The target is a DUF2383 domain-containing protein: MTYTNAEAREQLLEDLASATDQIAQSLACLAEAYEQLDEHTADQLEQSLFAPVQHAYGRARRAYTEFASRYGLPARSFESPSPGPESQDARALIERAGDAAGEADQAIGDLQDSMLPVEVGDPELRAGLSEVRALISEVPARARSLIRTVGR

Starting antibody Fv, with the heavy chain (HC) and light chain (LC) each numbered sequentially: VH: EVQLVQSGAEVKKPGESLKISCKGSGYTFTSYNIGWVRQMPGKGLEWMGYIYPRALNTRYSEKFKVQVTISADKSISTAYLQWSSLKASDTAMYYCARTHASRFMSKDFDVWGQGTLVTVSS VL: DIVMTQTPLSLSVTPGQPASISCRSSQSLLRNDDVNALHWYLQKPGQSPQLLIYEASKRASGVPDRFSGSGSGTDFTLKISRVEAEDVGVYYCMQTIQLPFTFGQGTKVEIK

Structure prediction before any mutation:
């Protein structure tokens, strides 16, 4: 072992923060897509994609901040990224949102598999990781489904 | 400096049409929705609707949906509020205000136009 | 539609004294990410509204620190620690959690 517990907890926080940035990217893409869509399709996006991703973003930030506080670790804030320049159409934005949510789910899964949450985490952190994944695990499939209804 | 500059006061008769404007400057116009807010004489504020200038998509309060049309010309960074047939009850102050287009960001109205007084009388 | 109820509707304050304005919503304004979509505006006599507080408690740029906001969910408060003559006007709360966006009916603040 080349890590102290403090160093291992800082790595855990960095991994969680990176996954949280991906959730923020997903949310930024969905927010832009919402504003481009007609009211009916925007409502579908809201219910199936935006609401669960927004919930996951809040939960991930809370897990990060509370863990850092419990162990006296440095914490950073999270910034809202741009969905990208130019006129990405709603279809492309929904696809990117699904991809970003999938990357976040994978990153949290990798963190869980690393055993850091067991070895230097705690039950509150582990619950937070599982809750975030439950909120976003279906998002890639839902994004693909919704894209089929966003017309040409 | 971020500004919203509205067209001047209007005195009209019932049945006439009207289009008032709101020109944005000092920021990326297509990154913000432009909302319209009515204030009847001596009354509070009422949100009417907004336009997203990038897609020209509009959303209206149900109360105003058939009464007005919101539009924009993004090439000149300008939003519009228009009536096809004014009524005396349309006499009010009309403000434009911007809010960030992204639902991820705060949706407060951070910059307001100076207002356009519309008076409709016979 | 979310109904926003302000109390009091009118407030007369001696200069230098504190003031407090309540805003209550008919539904929770707490977003799924724990942000309250509640904002406060001041409309000074003859002027357009100006943003004071956004997301319940955050002061807008250039707003003096005597203004503070608090509350969550359905009950929110704007406080002015020491009212000054320039604070006269009508204060509005507004929710942006869902369309249509709605304002409270306003609280007129006057100097006594």

All structures and outcomes here are computed predictions, and none has been confirmed by experiment.

The first candidate, HC Arg54Ser, leaves predicted binding about the same. The arginine, in CDR-H2, forms a salt bridge with target Glu32, whereas the serine only grazes target Glu86. The charge pair seems to contribute little, as is common where water competes for both partners. The starting design is kept.

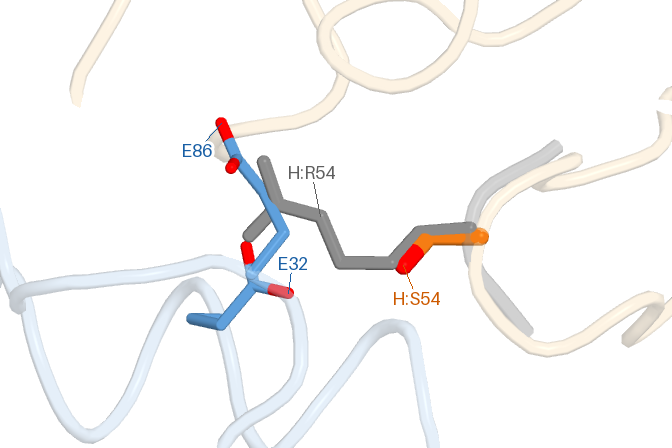
HC Arg54Ser with target Glu32 and Glu86, showing the old side chain in gray, the new one in orange and target residues in blue. Throughout, dashed lines are the polar contacts of just the one model drawn; some don't hold up in repeat predictions, and the text doesn't count them.

LC Asn32Phe, in CDR-L1, is predicted to impair binding. The asparagine rests against Gln54 and His55 on a target helix, and the phenylalanine keeps only the His55 contact. A large ring may not fit where the loop approaches this helix. The substitution is dropped.

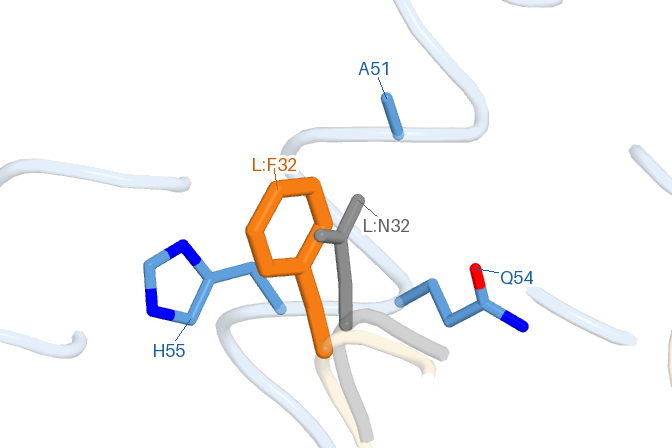
LC Asn32Phe beside target Ala51, Gln54 and His55.

With HC Arg103Leu, in CDR-H3, predicted binding is essentially unchanged. The arginine lies against target Tyr34 and Phe50 and pairs with target Glu46. Leucine keeps both aromatic neighbors and adds target Ala31, but it cannot form the salt bridge, and HC Arg59 also loses its bridge to target Glu35. The added nonpolar contact may offset these charge pairs, or they may be worth little. HC Arg103 stays.

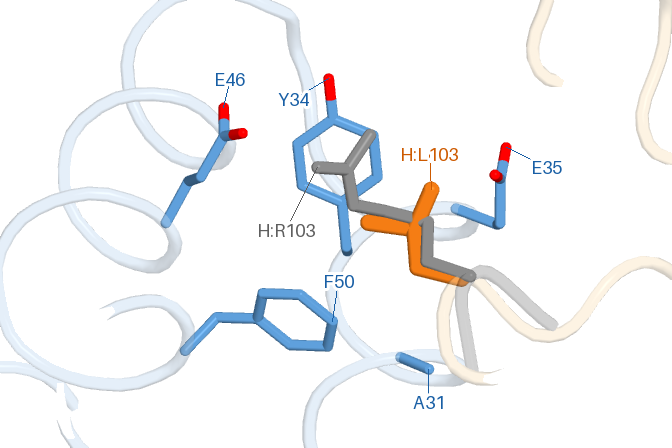
HC Arg103Leu among target Ala31, Tyr34, Glu35, Glu46 and Phe50.

HC Arg59Ile gives a far poorer predicted binder. This CDR-H2 arginine donates hydrogen bonds to the backbone of target Tyr34 and Leu37, where a helix runs into a loop. It also leans on that tyrosine and forms a salt bridge with target Glu35. A short, nonpolar isoleucine can supply none of the polar interactions, which plausibly explains the loss, although the variant's position on the target is too uncertain to assign new contacts. The arginine is retained.

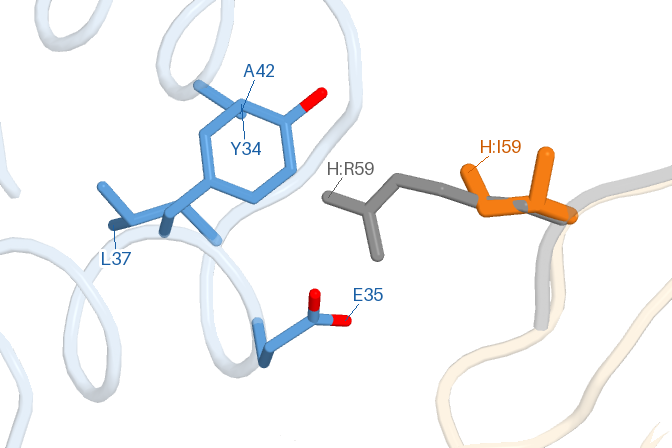
HC Arg59Ile, with the variant laid onto the earlier design's pose, near target Tyr34, Glu35, Leu37 and Ala42.

HC Lys107Tyr, in CDR-H3, is predicted to improve binding. The lysine forms a salt bridge with target Glu35, while the tyrosine both hydrogen-bonds to that glutamate and packs against it. The bridge from HC Arg59 to the same residue disappears too, so the gain comes despite less charge pairing. A likely reason is that the ring covers the glutamate's side chain while still giving it a polar partner. This candidate becomes the best design so far, and HC Tyr107 is carried forward.

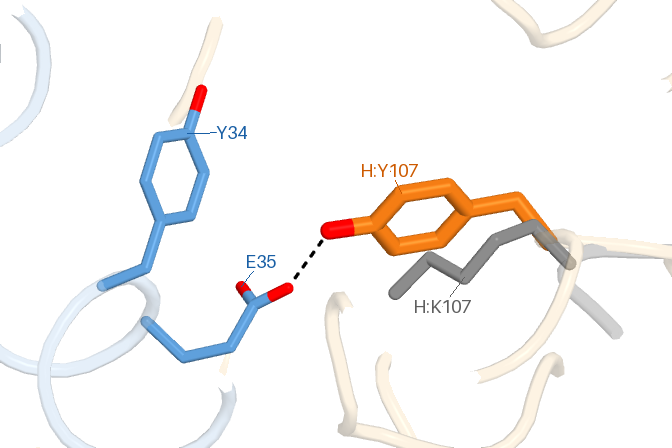
HC Lys107Tyr next to target Tyr34 and Glu35.

On that background, HC Arg59Trp brings a large predicted loss. The arginine's contacts are now just its hydrogen bonds to the backbone of target Tyr34 and Leu37, which suggests that these matter more than its earlier salt bridge. Tryptophan has a donor of its own, but on a bulky, rigid ring that probably cannot present it in the same way. No reliable binding geometry emerges for the variant, and it is set aside.

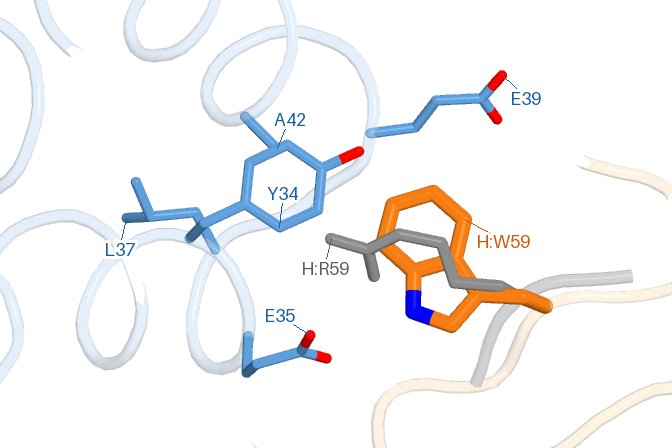
HC Arg59Trp with target Tyr34, Glu35, Leu37, Glu39 and Ala42.

LC Asp34Gly makes no appreciable difference to predicted binding. The CDR-L1 aspartate forms a salt bridge with target Arg62, and the glycine has no consistent contact with the target. That charge pair appears dispensable, but removing it offers no advantage, so LC Asp34 remains.

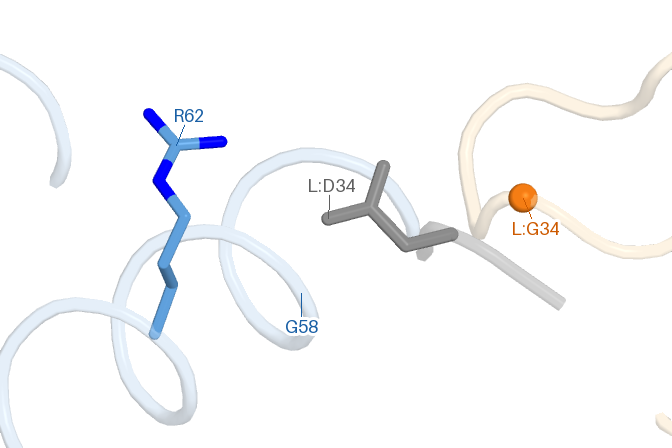
LC Asp34Gly near target Gly58 and Arg62.

The next candidate combines HC Tyr52Asn with HC Arg59Phe, and its predicted binding is much weaker. In the best design so far, HC Tyr52 hydrogen-bonds to target Glu32 and lies against both Glu32 and Glu35, while HC Arg59 holds the backbone of target Tyr34 and Leu37. The variant cannot be placed with confidence, and the effects of its two CDR-H2 substitutions cannot be separated. Still, a phenylalanine side chain has no hydrogen-bond donor, and the result resembles those of the other HC Arg59 replacements. Neither substitution is kept.

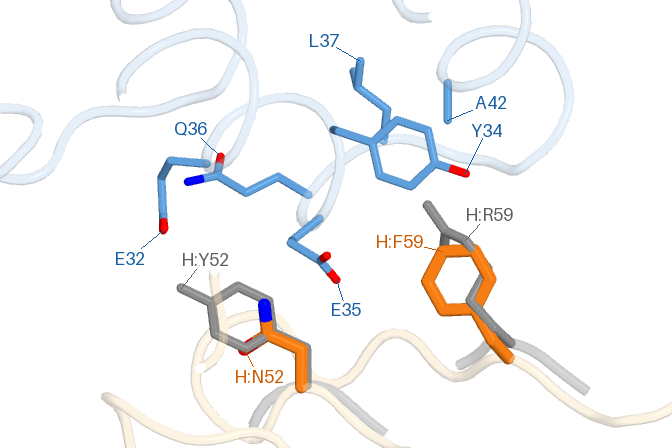
HC Tyr52Asn and HC Arg59Phe with target Glu32, Tyr34, Glu35, Gln36, Leu37 and Ala42.

LC Asp33Leu, in CDR-L1, is a poorer predicted binder. The aspartate sits against target Gln54 and engages target Arg61 through a salt bridge and a backbone hydrogen bond. Leucine makes no lasting contact, and its neighbors are affected: LC Asn32 leaves target His55, and LC Asp34 loses its bridge to target Arg62. A new contact between HC Asn57 and target Gln36 does not compensate. The aspartate may help seat the whole loop on this polar surface, and it is left in place.

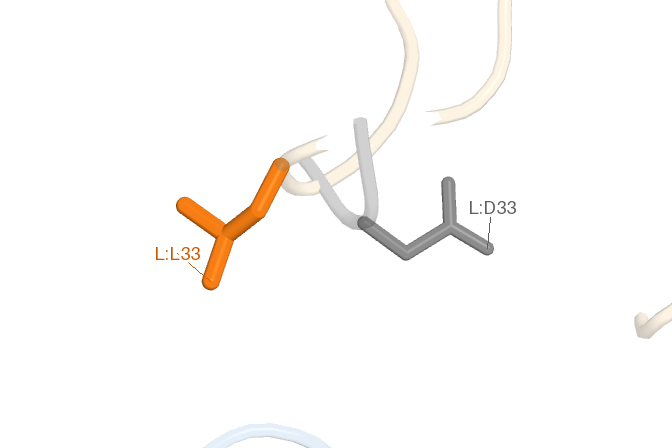
LC Asp33Leu, with the old binder laid onto the new pose and no target residue close enough to be drawn.

After HC Arg54Gln, predicted binding stays level. In the best design so far, the arginine lies against target Glu86 and forms its salt bridge there instead of with target Glu32. The neutral glutamine only brushes target Glu86, while HC Asn57 picks up contact with target Gln36. As with serine, the positive charge seems unnecessary. The candidate is not adopted.

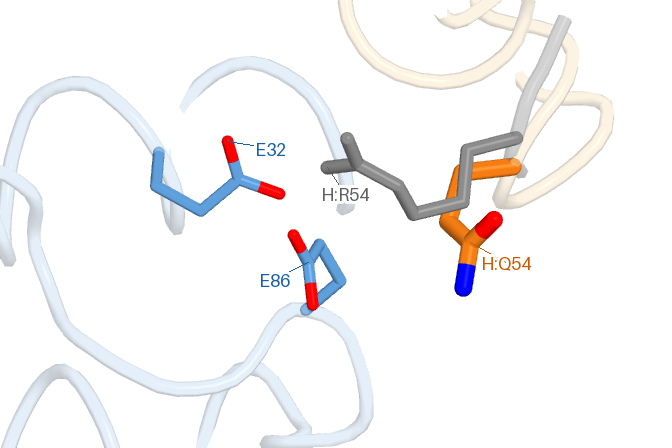
HC Arg54Gln alongside target Glu32 and Glu86.

HC Arg54Lys also has little effect on predicted binding. Lysine preserves the charge but not the bridge to target Glu86, making only glancing contact with target Glu32, Ser87 and Gln88. Such shifting partners suggest a loosely held position at the edge of the interface. The arginine stays.

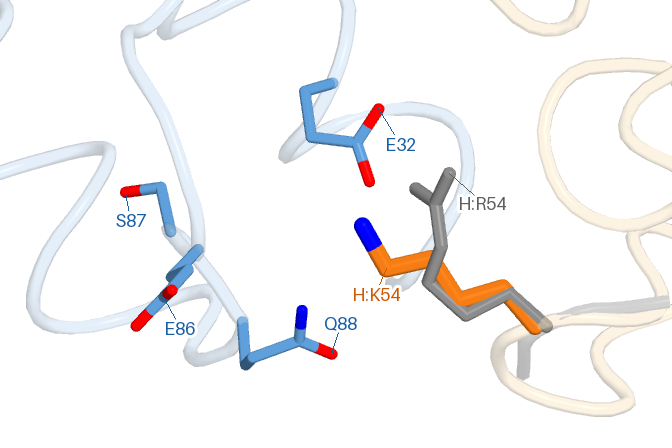
HC Arg54Lys with target Glu32, Glu86, Ser87 and Gln88.

The candidate with HC Arg54His is a comparable predicted binder to the best design so far. Histidine trades the packing and salt bridge at target Glu86 for a hydrogen bond to that residue's backbone. Elsewhere, HC Arg103 gains a backbone hydrogen bond with target Glu35, and LC Asp33 loses its bridge to target Arg61. Polar side chains of quite different sizes thus appear interchangeable at HC position 54, and the design is left as it is.

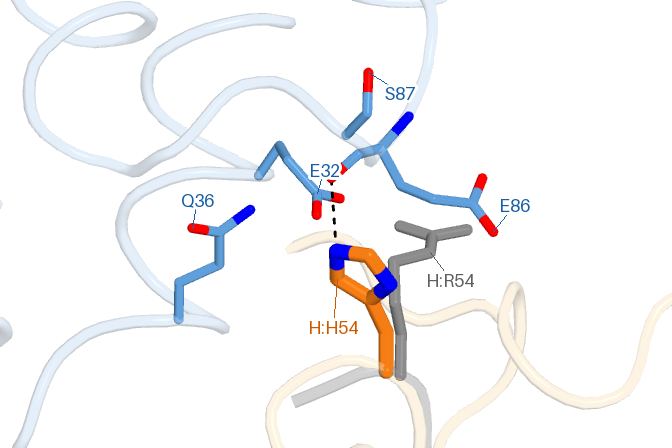
HC Arg54His among target Glu32, Gln36, Glu86 and Ser87.

HC Tyr52Gly is predicted to neither improve nor impair binding. Glycine gives up the hydrogen bond to target Glu32 and the packing against target Glu32 and Glu35. HC Asn57 also loses its hydrogen bond to the backbone of target Leu37, while HC Arg103 gains a backbone hydrogen bond with target Glu35. The contacts do not explain why losing so much costs so little. The tolerance does point to HC Arg59Phe as the likelier cause of the earlier double substitution's loss, though HC Asn52 is never tested alone. HC Tyr52 is kept.

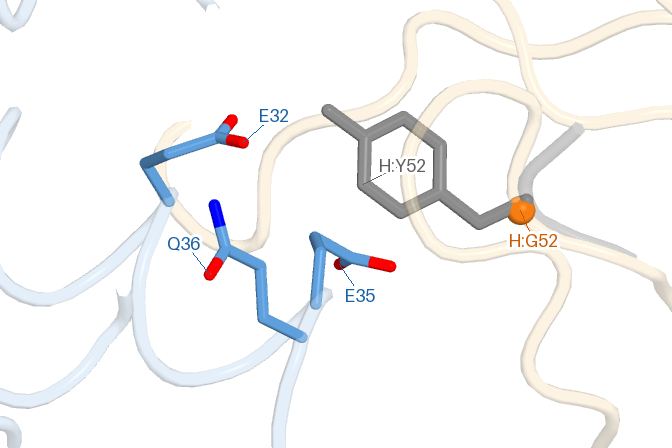
HC Tyr52Gly beside target Glu32, Glu35 and Gln36.

LC Asn32Gly brings a large predicted gain. In the best design so far, the asparagine hydrogen-bonds to the backbone of target Ala51 and rests against target Gln54 and His55. Glycine only skims target Gln54, His55 and Gly58, and LC Asp33 loses its bridge to target Arg61, so the contacts alone do not account for the gain. Given the loss with phenylalanine, one reading is that less bulk, or more backbone freedom, lets CDR-L1 settle against the helix with less strain. This candidate is now the best design so far, carrying LC Gly32 with HC Tyr107.

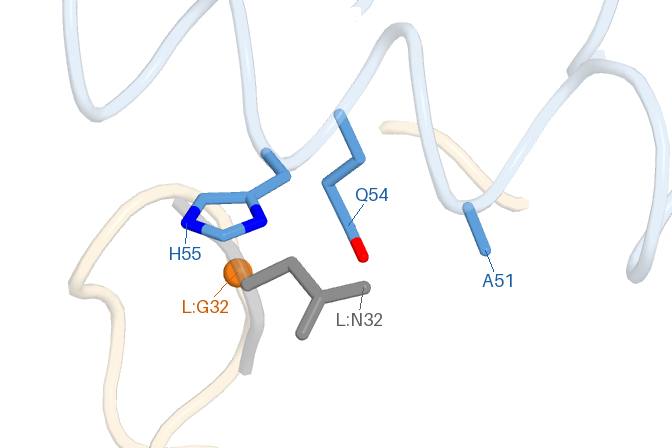
LC Asn32Gly with target Ala51, Gln54 and His55.

With HC Asn33Leu and LC Gly32Ala together, predicted binding is stronger. In CDR-H1, the leucine replaces a hydrogen bond to target Glu35 with packing against it. In CDR-L1, alanine's methyl group restores contact with target Gln54 and His55 while adding little bulk.

The changes spread through the interface. HC Arg59 regains its salt bridge with target Glu35, HC His100 meets target Pro83, and HC Ser102 meets target Ala28, while HC Arg103 lets go of target Ala31, Tyr34 and Glu46. Closer packing at either substituted site could be responsible, as could the altered CDR-H3 contacts, so neither substitution can be credited alone. Both are carried forward.

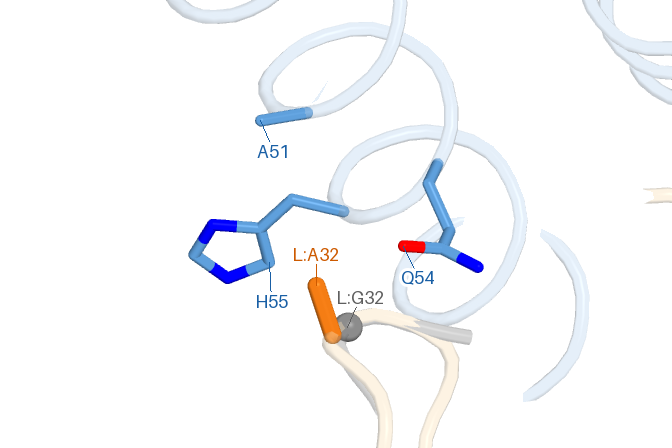
LC Gly32Ala next to target Ala51, Gln54 and His55.

That candidate is the best design overall: VH: EVQLVQSGAEVKKPGESLKISCKGSGYTFTSYLIGWVRQMPGKGLEWMGYIYPRALNTRYSEKFKVQVTISADKSISTAYLQWSSLKASDTAMYYCARTHASRFMSYDFDVWGQGTLVTVSS VL: DIVMTQTPLSLSVTPGQPASISCRSSQSLLRADDVNALHWYLQKPGQSPQLLIYEASKRASGVPDRFSGSGSGTDFTLKISRVEAEDVGVYYCMQTIQLPFTFGQGTKVEIK

It differs from the start by HC Asn33Leu, HC Lys107Tyr and LC Asn32Ala. It is a far better predicted binder than the starting design, and its interface is modelled with confidence.

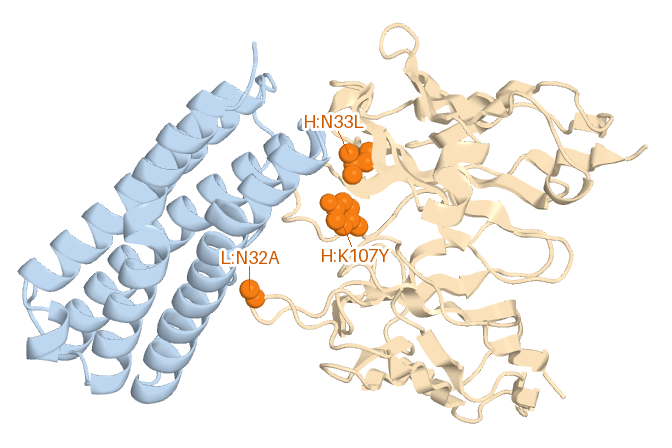
The whole final complex, with the target in pale blue, the binder in pale orange and the side chains that differ from the start as orange spheres.

Against this target, the predictions favor a binder that grips the helix end from target Tyr34 to Leu37. The clearest requirement is arginine at HC position 59, apparently because it can reach the backbone there and donate hydrogen bonds, alongside HC Asn57. Around target Glu35, they favor packing combined with hydrogen bonding. Tyrosine does better than lysine at HC position 107, and in the best design it surrounds the glutamate together with HC Tyr50 and HC Leu33.

At target Gln54 and His55, the predictions favor a small residue at LC position 32, either glycine or, in the company of HC Leu33, alanine. Aspartate is preferred to leucine at LC position 33, although its salt bridge to target Arg61 can lapse without a predicted loss. CDR-H3 supplies the main hydrophobic contact, with HC Phe104 on target Ala24, Leu27, Ala28, Tyr57, Ser80 and Pro81, and HC Met105 on target Ala31, Tyr34 and Phe50. No candidate varies either residue, so the case for large nonpolar side chains there rests on the modelled structure alone.

HC positions 52, 54 and 103 and LC position 34 tolerate the single substitutions tried, so a modelled salt bridge or hydrogen bond is not enough to mark a residue as important. The changes to avoid, by these predictions, are a hydrophobic or aromatic replacement for HC Arg59, a bulky ring at LC position 32 and a nonpolar residue such as leucine in place of LC Asp33.